# Redesigning a minibinder against nicotinate-nucleotide adenylyltransferase

The target was a probable nicotinate-nucleotide adenylyltransferase from Gammaproteobacteria.

Target sequence: MIGLLGGTFDPIHFGHLRPALEIRDALGLDELRFLPCRIPPHRGTPRESAQTRAALVAQALADEAGFALDRRELGREGPSYTVDTLESFRAELGAQVGLCWIMGRDAFNGLPKWHRPHDVLRLAHIVVAQRPGEEGEPGAALAEMIAGRVSESLTELTQQPAGCVAFVDVTQLAISATMIREALARGQSARFLVPERVWETIRAEGLYGWKNAATEAANSG

Starting binder: GRRRYIIEELEYKVEYKGETYTFETEVEVPDNDDFAASEEYHEILYKAYEELKKEAEEFLKEKRRQ

Predicted structure:
């Protein structure tokens, strides 16, 4: 089985990586692929290019076997629909490889409003990351869509290439890319919020508007 | 849970006769930075961006008529 985790990763941080690791281990995934998406141009707080974000993802994953960067969403124009990404995986890997599309509970609650949501379930399993003990009743449309698809055991996902829904309890950290970008713009360190390699690159290249206050003070003399 | 929302500020720039014109909008999206991008986040963001592009294209059509 291959896990698929989409994100802006602007930048990638431990709030992405820790739950991803726990899901890989819980499902026994052969590989978990990180899929950075495109974002349109922004103004205001500094953002980084798709190329830079992908490079930071590659650095974050460098020492962890079973994690991989997949760039396929970066090459498409306009909205990045999940079904299009999954169709491209099926074209590459065939109909028999297990695929797990990983998402948070809030994103899952919106599944009926997605583009071609029944085709998403035809092409992949859905794996919902949640806090331990998190519960909630799905709305009527979601309940109907997932009826008979909820797996009682994570090992059931290995018996089919797609079509199941599973819930995995994960450690959720109070870390967000927005919090990190705001801190960096103020000259604050992102160390220990991101992998050390990622922090080293942010610092060395001045990403997200970060400036070394000690260097700035020395140079102003 | 409780869904967190954030404001994203988008821009679209066009050039006409050596001048750069900037079109901007704010859009409220689900905060998807914490974990896994949602299709909802991406769809809302790009729909707003396409409206900016459309606004810019209408502006260019008006400029060319004058």
């Amino acid at each position: 089985m291959i896990g698929l985790l989409g994100g802006t990763f602007d930048p990638i941080h431990f709030g992405h990586l820790r739950p991803a690791l726990e899901i890989r281990d819980a499902l026994g995934l052969d590989e978990l692929r990180f899929l950075p998406c495109r974002i349109p141009p922004h103004r205001g707080t500094p953002r980084e290019s798709a190329q830079t974000r992908a490079a930071l993802v590659a650095q974050a994953l460098a020492d962890e076997a079973g994690f991989a960067l997949d760039r396929r969403e970066l090459g498409r124009e306009g909205p990045s629909y999940t079904v299009d990404t999954l169709e491209s995986f099926r074209a590459e890997l065939g109909a028999q490889v297990g695929l797990c599309w990983i998402m948070g509970r809030d994103a899952f609650n919106g599944l009926p409003k997605w583009h071609r949501p029944h085709d998403v379930l035809r092409l992949a399993h859905i794996v919902v990351a949640q806090r331990p003990g998190e519960e909630g009743e799905p709305g009527a449309a979601l309940a109907e869509m997932i009826a008979g698809r909820v797996s009682e055991s994570l090992t059931e996902l290995t018996q089919q290439p797609a079509g199941c829904v599973a819930f995995v309890d994960v450690t959720q950290l109070a870390i967000s890319a927005t919090m990190i970008r705001e801190a960096l713009a103020r000259g604050q360190s992102a160390r220990f919020l991101v992998p050390e390699r990622v922090w080293e690159t942010i610092r060395a290249e001045g990403l997200y508007g970060w400036k070394n206050a000690a260097t700035e003070a020395a140079n102003s003399g | 849970g409780r869904r967190r929302y954030i404001i994203e500020e988008l821009e679209y720039k066009v050039e006409y006769k050596g001048e750069t014109y900037t079109f901007e909008t704010e859009v409220e999206v689900p905060d998807n930075d914490d974990f896994a991008a949602s299709e909802e986040y991406h769809e809302i963001l790009y729909k707003a961006y396409e409206e900016l592009k459309k606004e810019a294209e209408e502006f260019l059509k008006e400029k060319r008529r004058q």

All complexes were modeled, so every binding outcome is a prediction rather than a measurement.

## 1. L10I, E24D, A36L, Y41Q

In the starting binder, Leu10 touched target Pro40 and His42, Glu24 paired with target Arg43, Ala36 met target Met103, and Tyr41 lay against target Thr8. Replacing all four was predicted to diminish binding.

Binder Asp24 kept the salt bridge, but Ile10 lost target Pro40, Leu36 shifted to target Leu5, and Gln41 found no lasting partner. Leucine may have been too bulky at 36, though no replacement was tested alone.

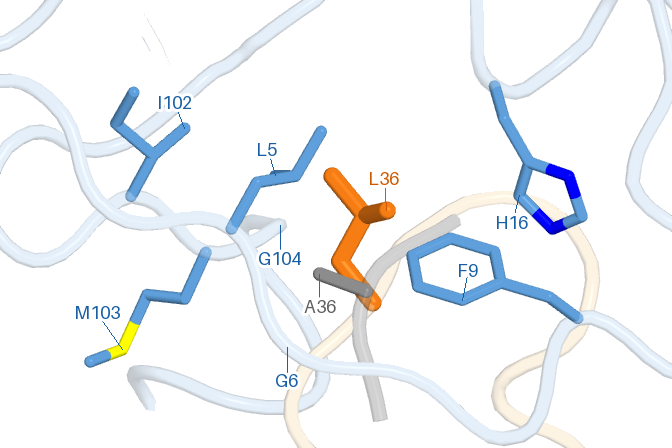
A36L, with the old side chain gray, the new one orange, and target residues including Leu5 and Met103 blue. The close-ups each come from a single predicted structure, whose polar contacts are dashed; the description keeps to bonds found in a majority of the models.

## 2. E8S, Y46W

Binder Glu8 hydrogen-bonded to target His42 and paired with Arg47, while binder Tyr46 covered target Arg38, Ile39, Pro40, Gly78 and Pro79. Predicted affinity was essentially unchanged, and the start remained the running best.

Binder Ser8 kept only the hydrogen bond. Trp46 left target Gly78 and Pro79 but bonded to the Arg38 backbone, so gains and losses may have balanced.

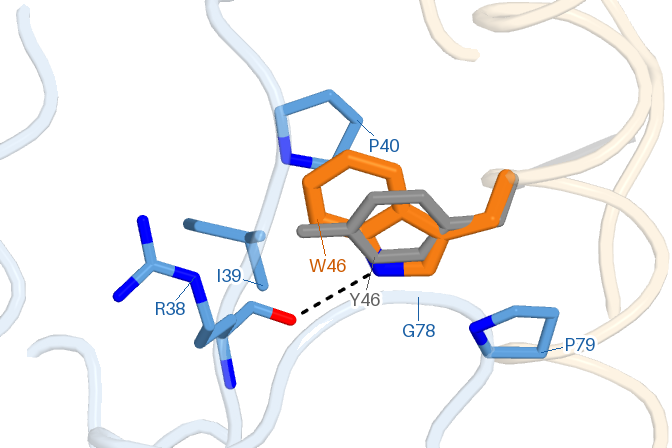
Y46W beside target Arg38, Ile39, Pro40, Gly78 and Pro79.

## 3. E9Q, E24L, E39K, E43N

Binder Glu9 and Glu24 contacted target Arg43, and Glu43 touched target Tyr81. Binder Glu39 sat against target Tyr81 and Trp114, hydrogen-bonding to Thr82 and His115. With this mutant, predicted affinity decreased.

Lys39 turned toward target Glu73, close to the like-charged Arg76. Leu24 could form no salt bridge, and binder Ala37 lost its backbone bond to target Gly6. Lysine cannot accept hydrogen bonds as a carboxylate does, which plausibly contributed.

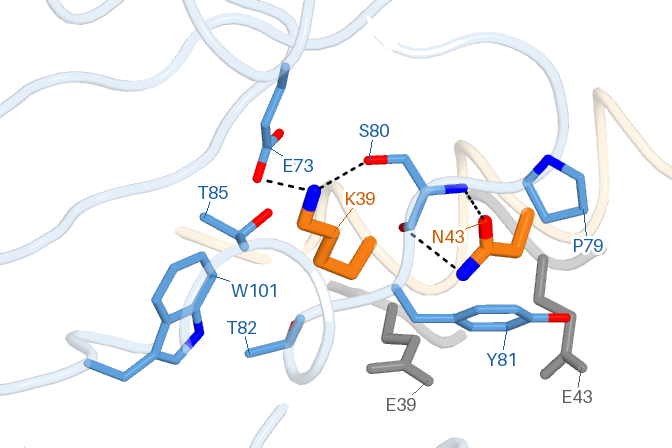
E39K and E43N near target Glu73, Ser80, Tyr81 and Trp101.

## 4. E8V, E39D, E43H, L45A

Binder Glu8, Glu39 and Glu43, partners of target Arg47, Thr82 and Tyr81 respectively, were replaced along with helical Leu45, which rested on target Pro40 and His42. The combination was predicted to diminish binding.

Asp39 still bonded to target Thr82. Val8 lost the polar contacts of glutamate, however, and His43 and Ala45 only grazed the target. These losses seemed a likelier cause than the shorter acid.

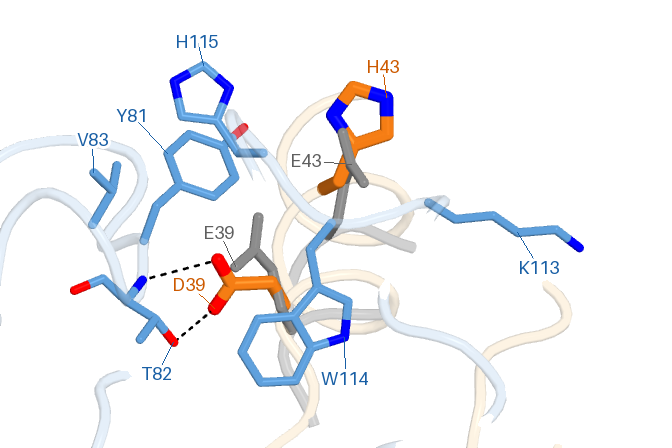
E39D and E43H with target Tyr81, Thr82, Trp114 and His115.

## 5. E8D, E11Q, D33E, L45P

Binder Glu8 and Leu45 both touched target His42, Glu11 made a backbone bond with target Pro41, and Asp33 bonded to target Thr178. Predicted affinity decreased sharply.

The mutant could not be placed reliably on the target, leaving no contacts to interpret. Proline was the natural suspect, because it lacks the amide hydrogen that the middle of a helix requires.

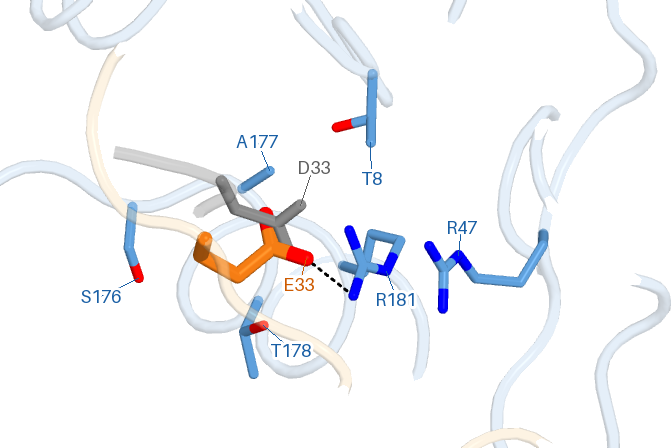
D33E with target Ser176, Ala177, Thr178 and Arg181.

## 6. E24Q, D34N, A37E, E39F

In the binder's loop, Asp34 touched target Ser176 and Ala37 bonded to the target Gly6 backbone. Binder Glu24 and Glu39 held target Arg43 and Thr82, respectively. These replacements were predicted to diminish binding.

Phe39 found new packing, including target Trp101, but made no hydrogen bonds. Asn34 bonded to target Asp106, while Glu37 brought a like charge near it and lost the backbone bond. Gln24 gave up a salt bridge. The added packing apparently could not repay the polar losses.

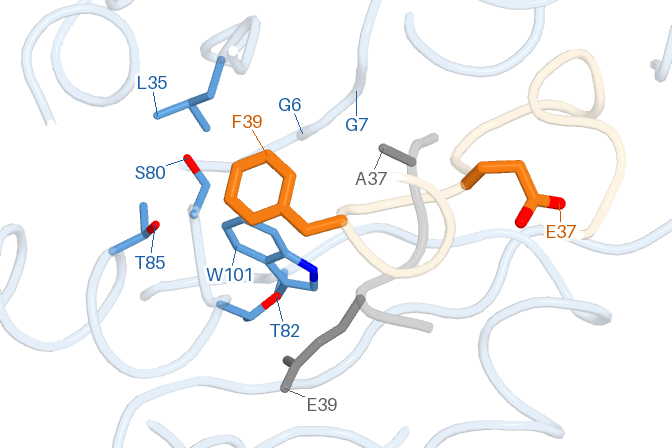
E39F and A37E among target Gly6, Ser80, Thr82 and Trp101.

## 7. R2E, A36S, H42D, Y46W

Binder Arg2 brushed target Asp106, and Ala36 touched target Met103. On the binder's helix, His42 bonded to the backbones of target Arg38 and Ser80, and Tyr46 spanned the same two loops. Predicted affinity held about level, so the running best stood.

Ser36 and Trp46 gained bonds to the backbones of target Gly104 and Arg38. Asp42 kept target Ser80 but lost Arg38 and Cys37, perhaps offsetting those gains. Glu2 had no stable contact.

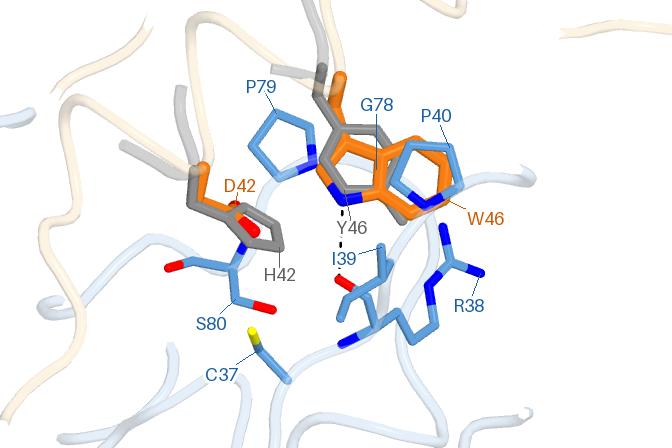
Y46W and H42D against target Arg38, Pro40, Pro79 and Ser80.

## 8. E8I, E11F, D33S, Y49W

Binder Glu8 paired with target Arg47, Glu11 ran along target Pro41 to Arg43, Asp33 bonded to target Thr178, and Tyr49 covered target Pro40 and Pro41. The mutant was predicted to diminish binding greatly.

Phe11 and Trp49 preserved their contacts, and Ser33 moved to target His13, Ser176 and Ala177. Ile8 lost its polar interactions, and binder Leu10 came away from target Pro40 and His42. The larger rings may have unseated the strand, though the contacts did not establish why the drop was so large.

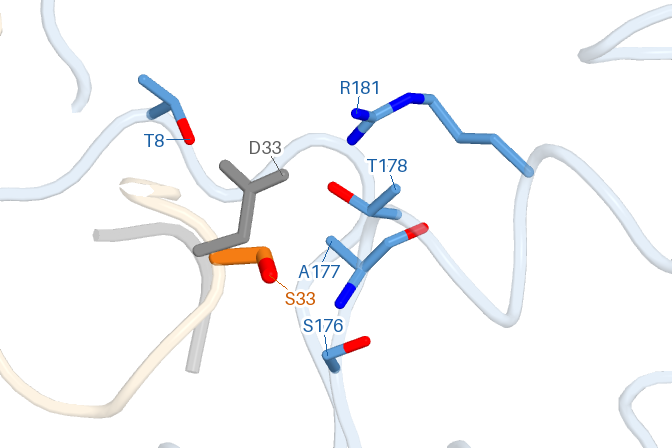
D33S near target Ser176, Ala177 and Thr178.

## 9. R4L, L10V, L45M, Y49F

Binder Arg4 had no regular partner, whereas Leu10, Leu45 and Tyr49 clustered around target Pro40. Predicted affinity decreased.

Leu4 stayed free, and Met45 and Phe49 packed as their predecessors had. Val10 hardly reached the target, and binder Glu8 lost target His42. As in mutant 1, a beta-branched residue may have fitted position 10 less well than leucine.

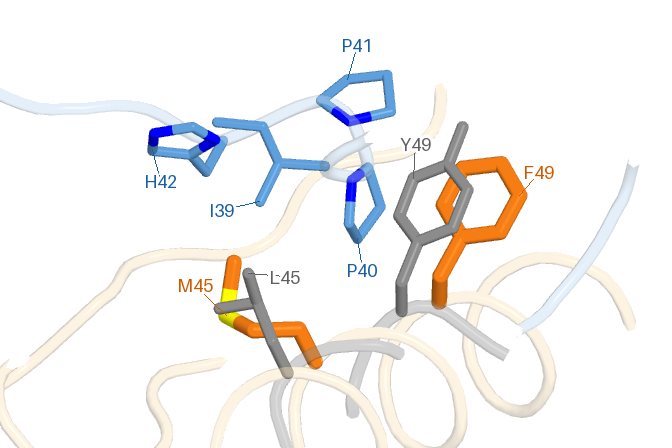
L45M and Y49F beside target Pro40, Pro41 and His42.

## 10. E26D, N32V, A36S, Y46W

Binder Glu26, on the second strand, and Asn32, in the loop, made no persistent contacts. Ala36 touched target Met103, and Tyr46 lay across target Pro40 and Pro79. This mutant was predicted to boost binding and became the running best.

Asp26 formed a salt bridge with target Arg43, Val32 met target Asp106, and Ser36 and Trp46 again bonded to target backbone. Binder Asp34 also gained target His13, and Glu40 paired with target Lys113. Since A36S and Y46W had appeared in a neutral mutant, the other two replacements may have made the difference, but neither was isolated.

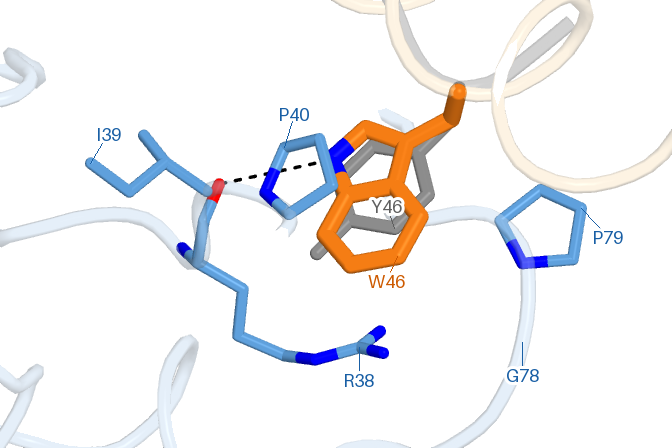
Y46W with target Arg38, Ile39 and Pro40.

## 11. E8S, E9W

In the new running best, Glu8 engaged target His42 and Arg47, and Glu9 paired backbone to backbone with target Arg43. Replacing both decreased predicted affinity.

Trp9 kept the backbone bond, but Ser8 scarcely contacted target His42, and binder Asp26 lost its salt bridge. E8S had been tolerated in mutant 2, suggesting that tryptophan disturbed the acidic surroundings of target Arg43.

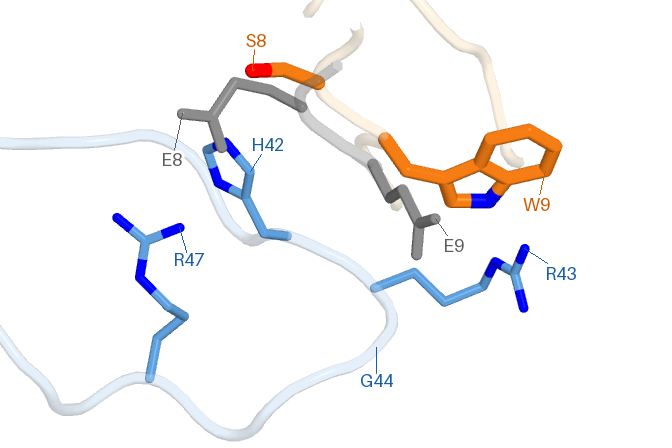
E9W and E8S near target His42, Arg43 and Arg47.

## 12. D26Y, S36Y

Binder Asp26 paired with target Arg43, while Ser36 touched target Met103 and bonded to the Gly104 backbone. The two tyrosines were predicted to diminish binding.

Tyr26 exchanged the salt bridge for a hydrogen bond. Tyr36 reached target Ala129 but lost serine's bond, while binder Phe35 lost target Ile102 and Ala37 lost its bond to target Gly6. Together with A36L, this suggested that large residues at 36 displace the loop.

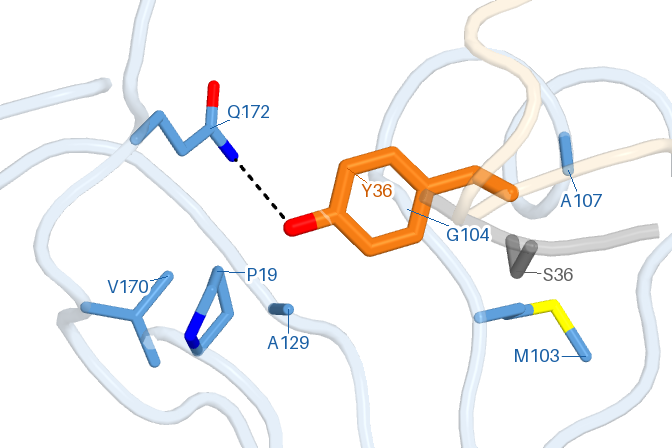
S36Y among target Met103, Gly104 and Ala129.

## 13. E11R, D26E, D34M, E40R

Binder Glu11 and Asp26 contacted target Arg43, Glu40 paired with target Lys113, and Asp34 hydrogen-bonded to target His13, His16 and Ala177. Here predicted affinity decreased.

Met34 abandoned that network for target Gln172. Arg11 retained its backbone pairing, but Glu26 and Arg40 formed no salt bridges. Removing acids that faced histidines and basic residues was the likely cost.

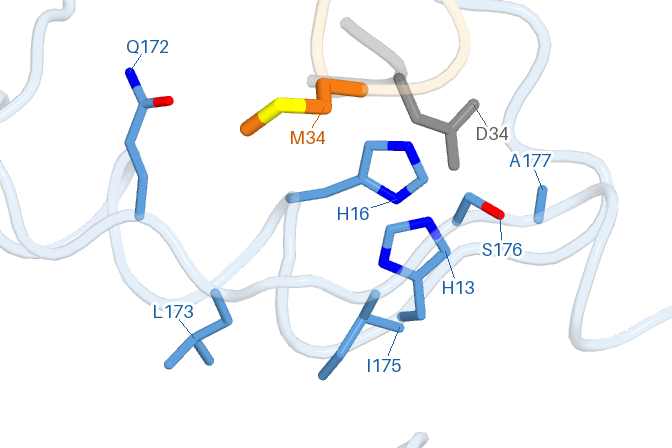
D34M near target His13, His16, Gln172 and Ala177.

## 14. E11V, T22S, H42D, E50Y

Binder Glu11 lay along target Pro41 to Arg43, and binder His42 by now only skimmed target Arg38. Thr22 and Glu50 had no stable target partners. Predicted affinity increased, and all four replacements entered the running best.

Val11, a good strand former, preserved the existing contacts, and Ser22 remained unengaged. Asp42 touched target Pro79 and bonded to the Ser80 backbone, while Tyr50 packed against and bonded to target Gly78. A firmer hold on this target loop probably outweighed the hydrogen bond that binder Trp46 lost.

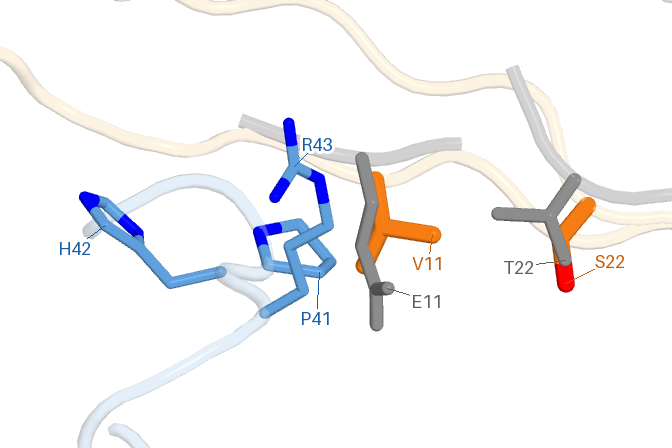
E11V and T22S with target Pro41, His42 and Arg43.

## 15. E39D, Y41R

Binder Glu39 still bonded to target Thr82 and His115, while Tyr41 made only glancing contact with target Arg47. The pair was predicted to boost binding and was carried forward.

Asp39 lost target His115 but kept the bonds to Thr82 and added packing against it. Arg41 merely brushed target Thr8. The shorter acid may have fitted more snugly, but the contacts did not clearly explain the gain, and mutant 4 had fared worse with E39D in different company.

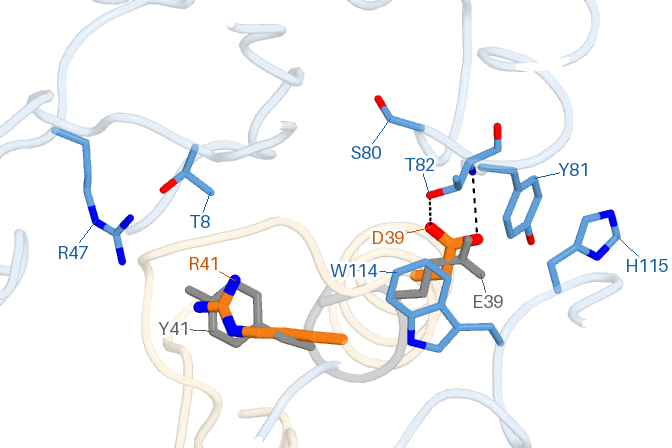
E39D and Y41R with target Thr8, Tyr81, Thr82 and Trp114.

## 16. E8H, E9L, D39E, E40A

Binder Glu8 and Glu9 formed salt bridges with target Arg47 and Arg43, Asp39 held target Thr82, and Glu40 touched target Lys113. Predicted affinity decreased steeply.

No dependable binding arrangement emerged. Glutamate had already served at 39, so the loss of three acids facing basic target residues was the more plausible cause.

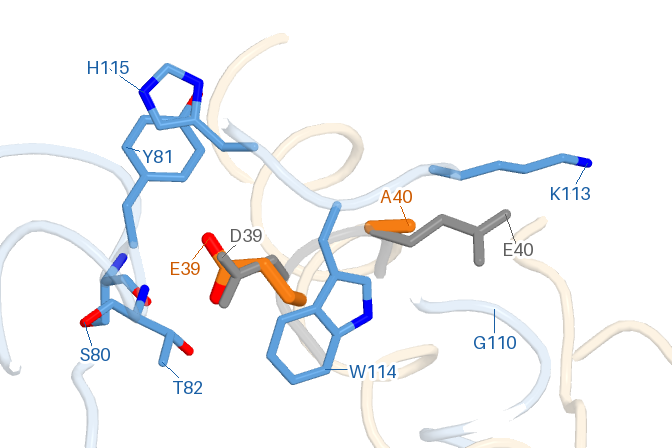
D39E and E40A, laid onto the running best's pose, near target Thr82, Lys113 and Trp114.

## What this target wants from a binder

Mutant 15 was the best overall, with predicted affinity far above that of the start. It carried E11V, T22S, E26D, N32V, A36S, E39D, Y41R, H42D, Y46W and E50Y.

Final binder: GRRRYIIEELVYKVEYKGETYSFETDVEVPDVDDFSASDERDEILWKAYYELKKEAEEFLKEKRRQ

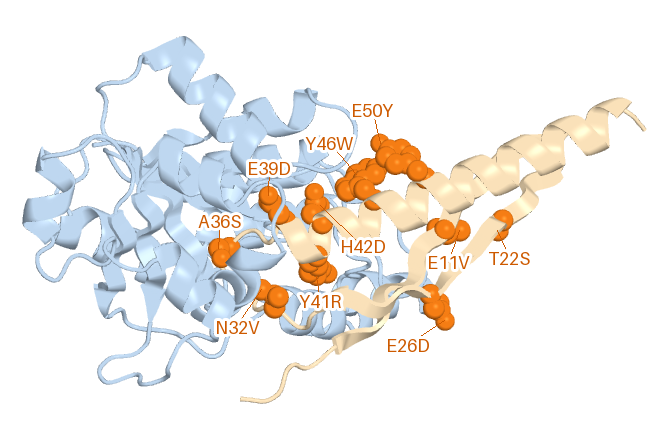
The final complex, with the target pale blue, the binder pale orange, and side chains that differ from the start as orange spheres.

Because replacements came in groups, preferences at single positions remain inferences. On the binder's strands, the predictions favored acids at 8, 9, 24 and 26 facing target Arg43 and Arg47, leucine at 10, and backbone pairing through 9 and 11, where valine sufficed at 11.

In the binder's loop, they favored Asp34 against target His13 and His16, and small residues at 36 and 37 that can bond to target backbone. Binder Phe35, never replaced, filled a largely hydrophobic pocket including target Leu5, Pro19 and Ile102.

On the binder's helix, they favored an acid at 39 for target Thr82 and a hydrogen-bonding residue at 42 for target Ser80. Leu45 and aromatics at 46, 49 and 50 covered the target loops around Pro40 and Gly78.

The predictions disfavored mutants with bulk at 36 or 37, beta-branching at 10, lysine or phenylalanine at 39, proline in the helix, or several interface acids removed at once.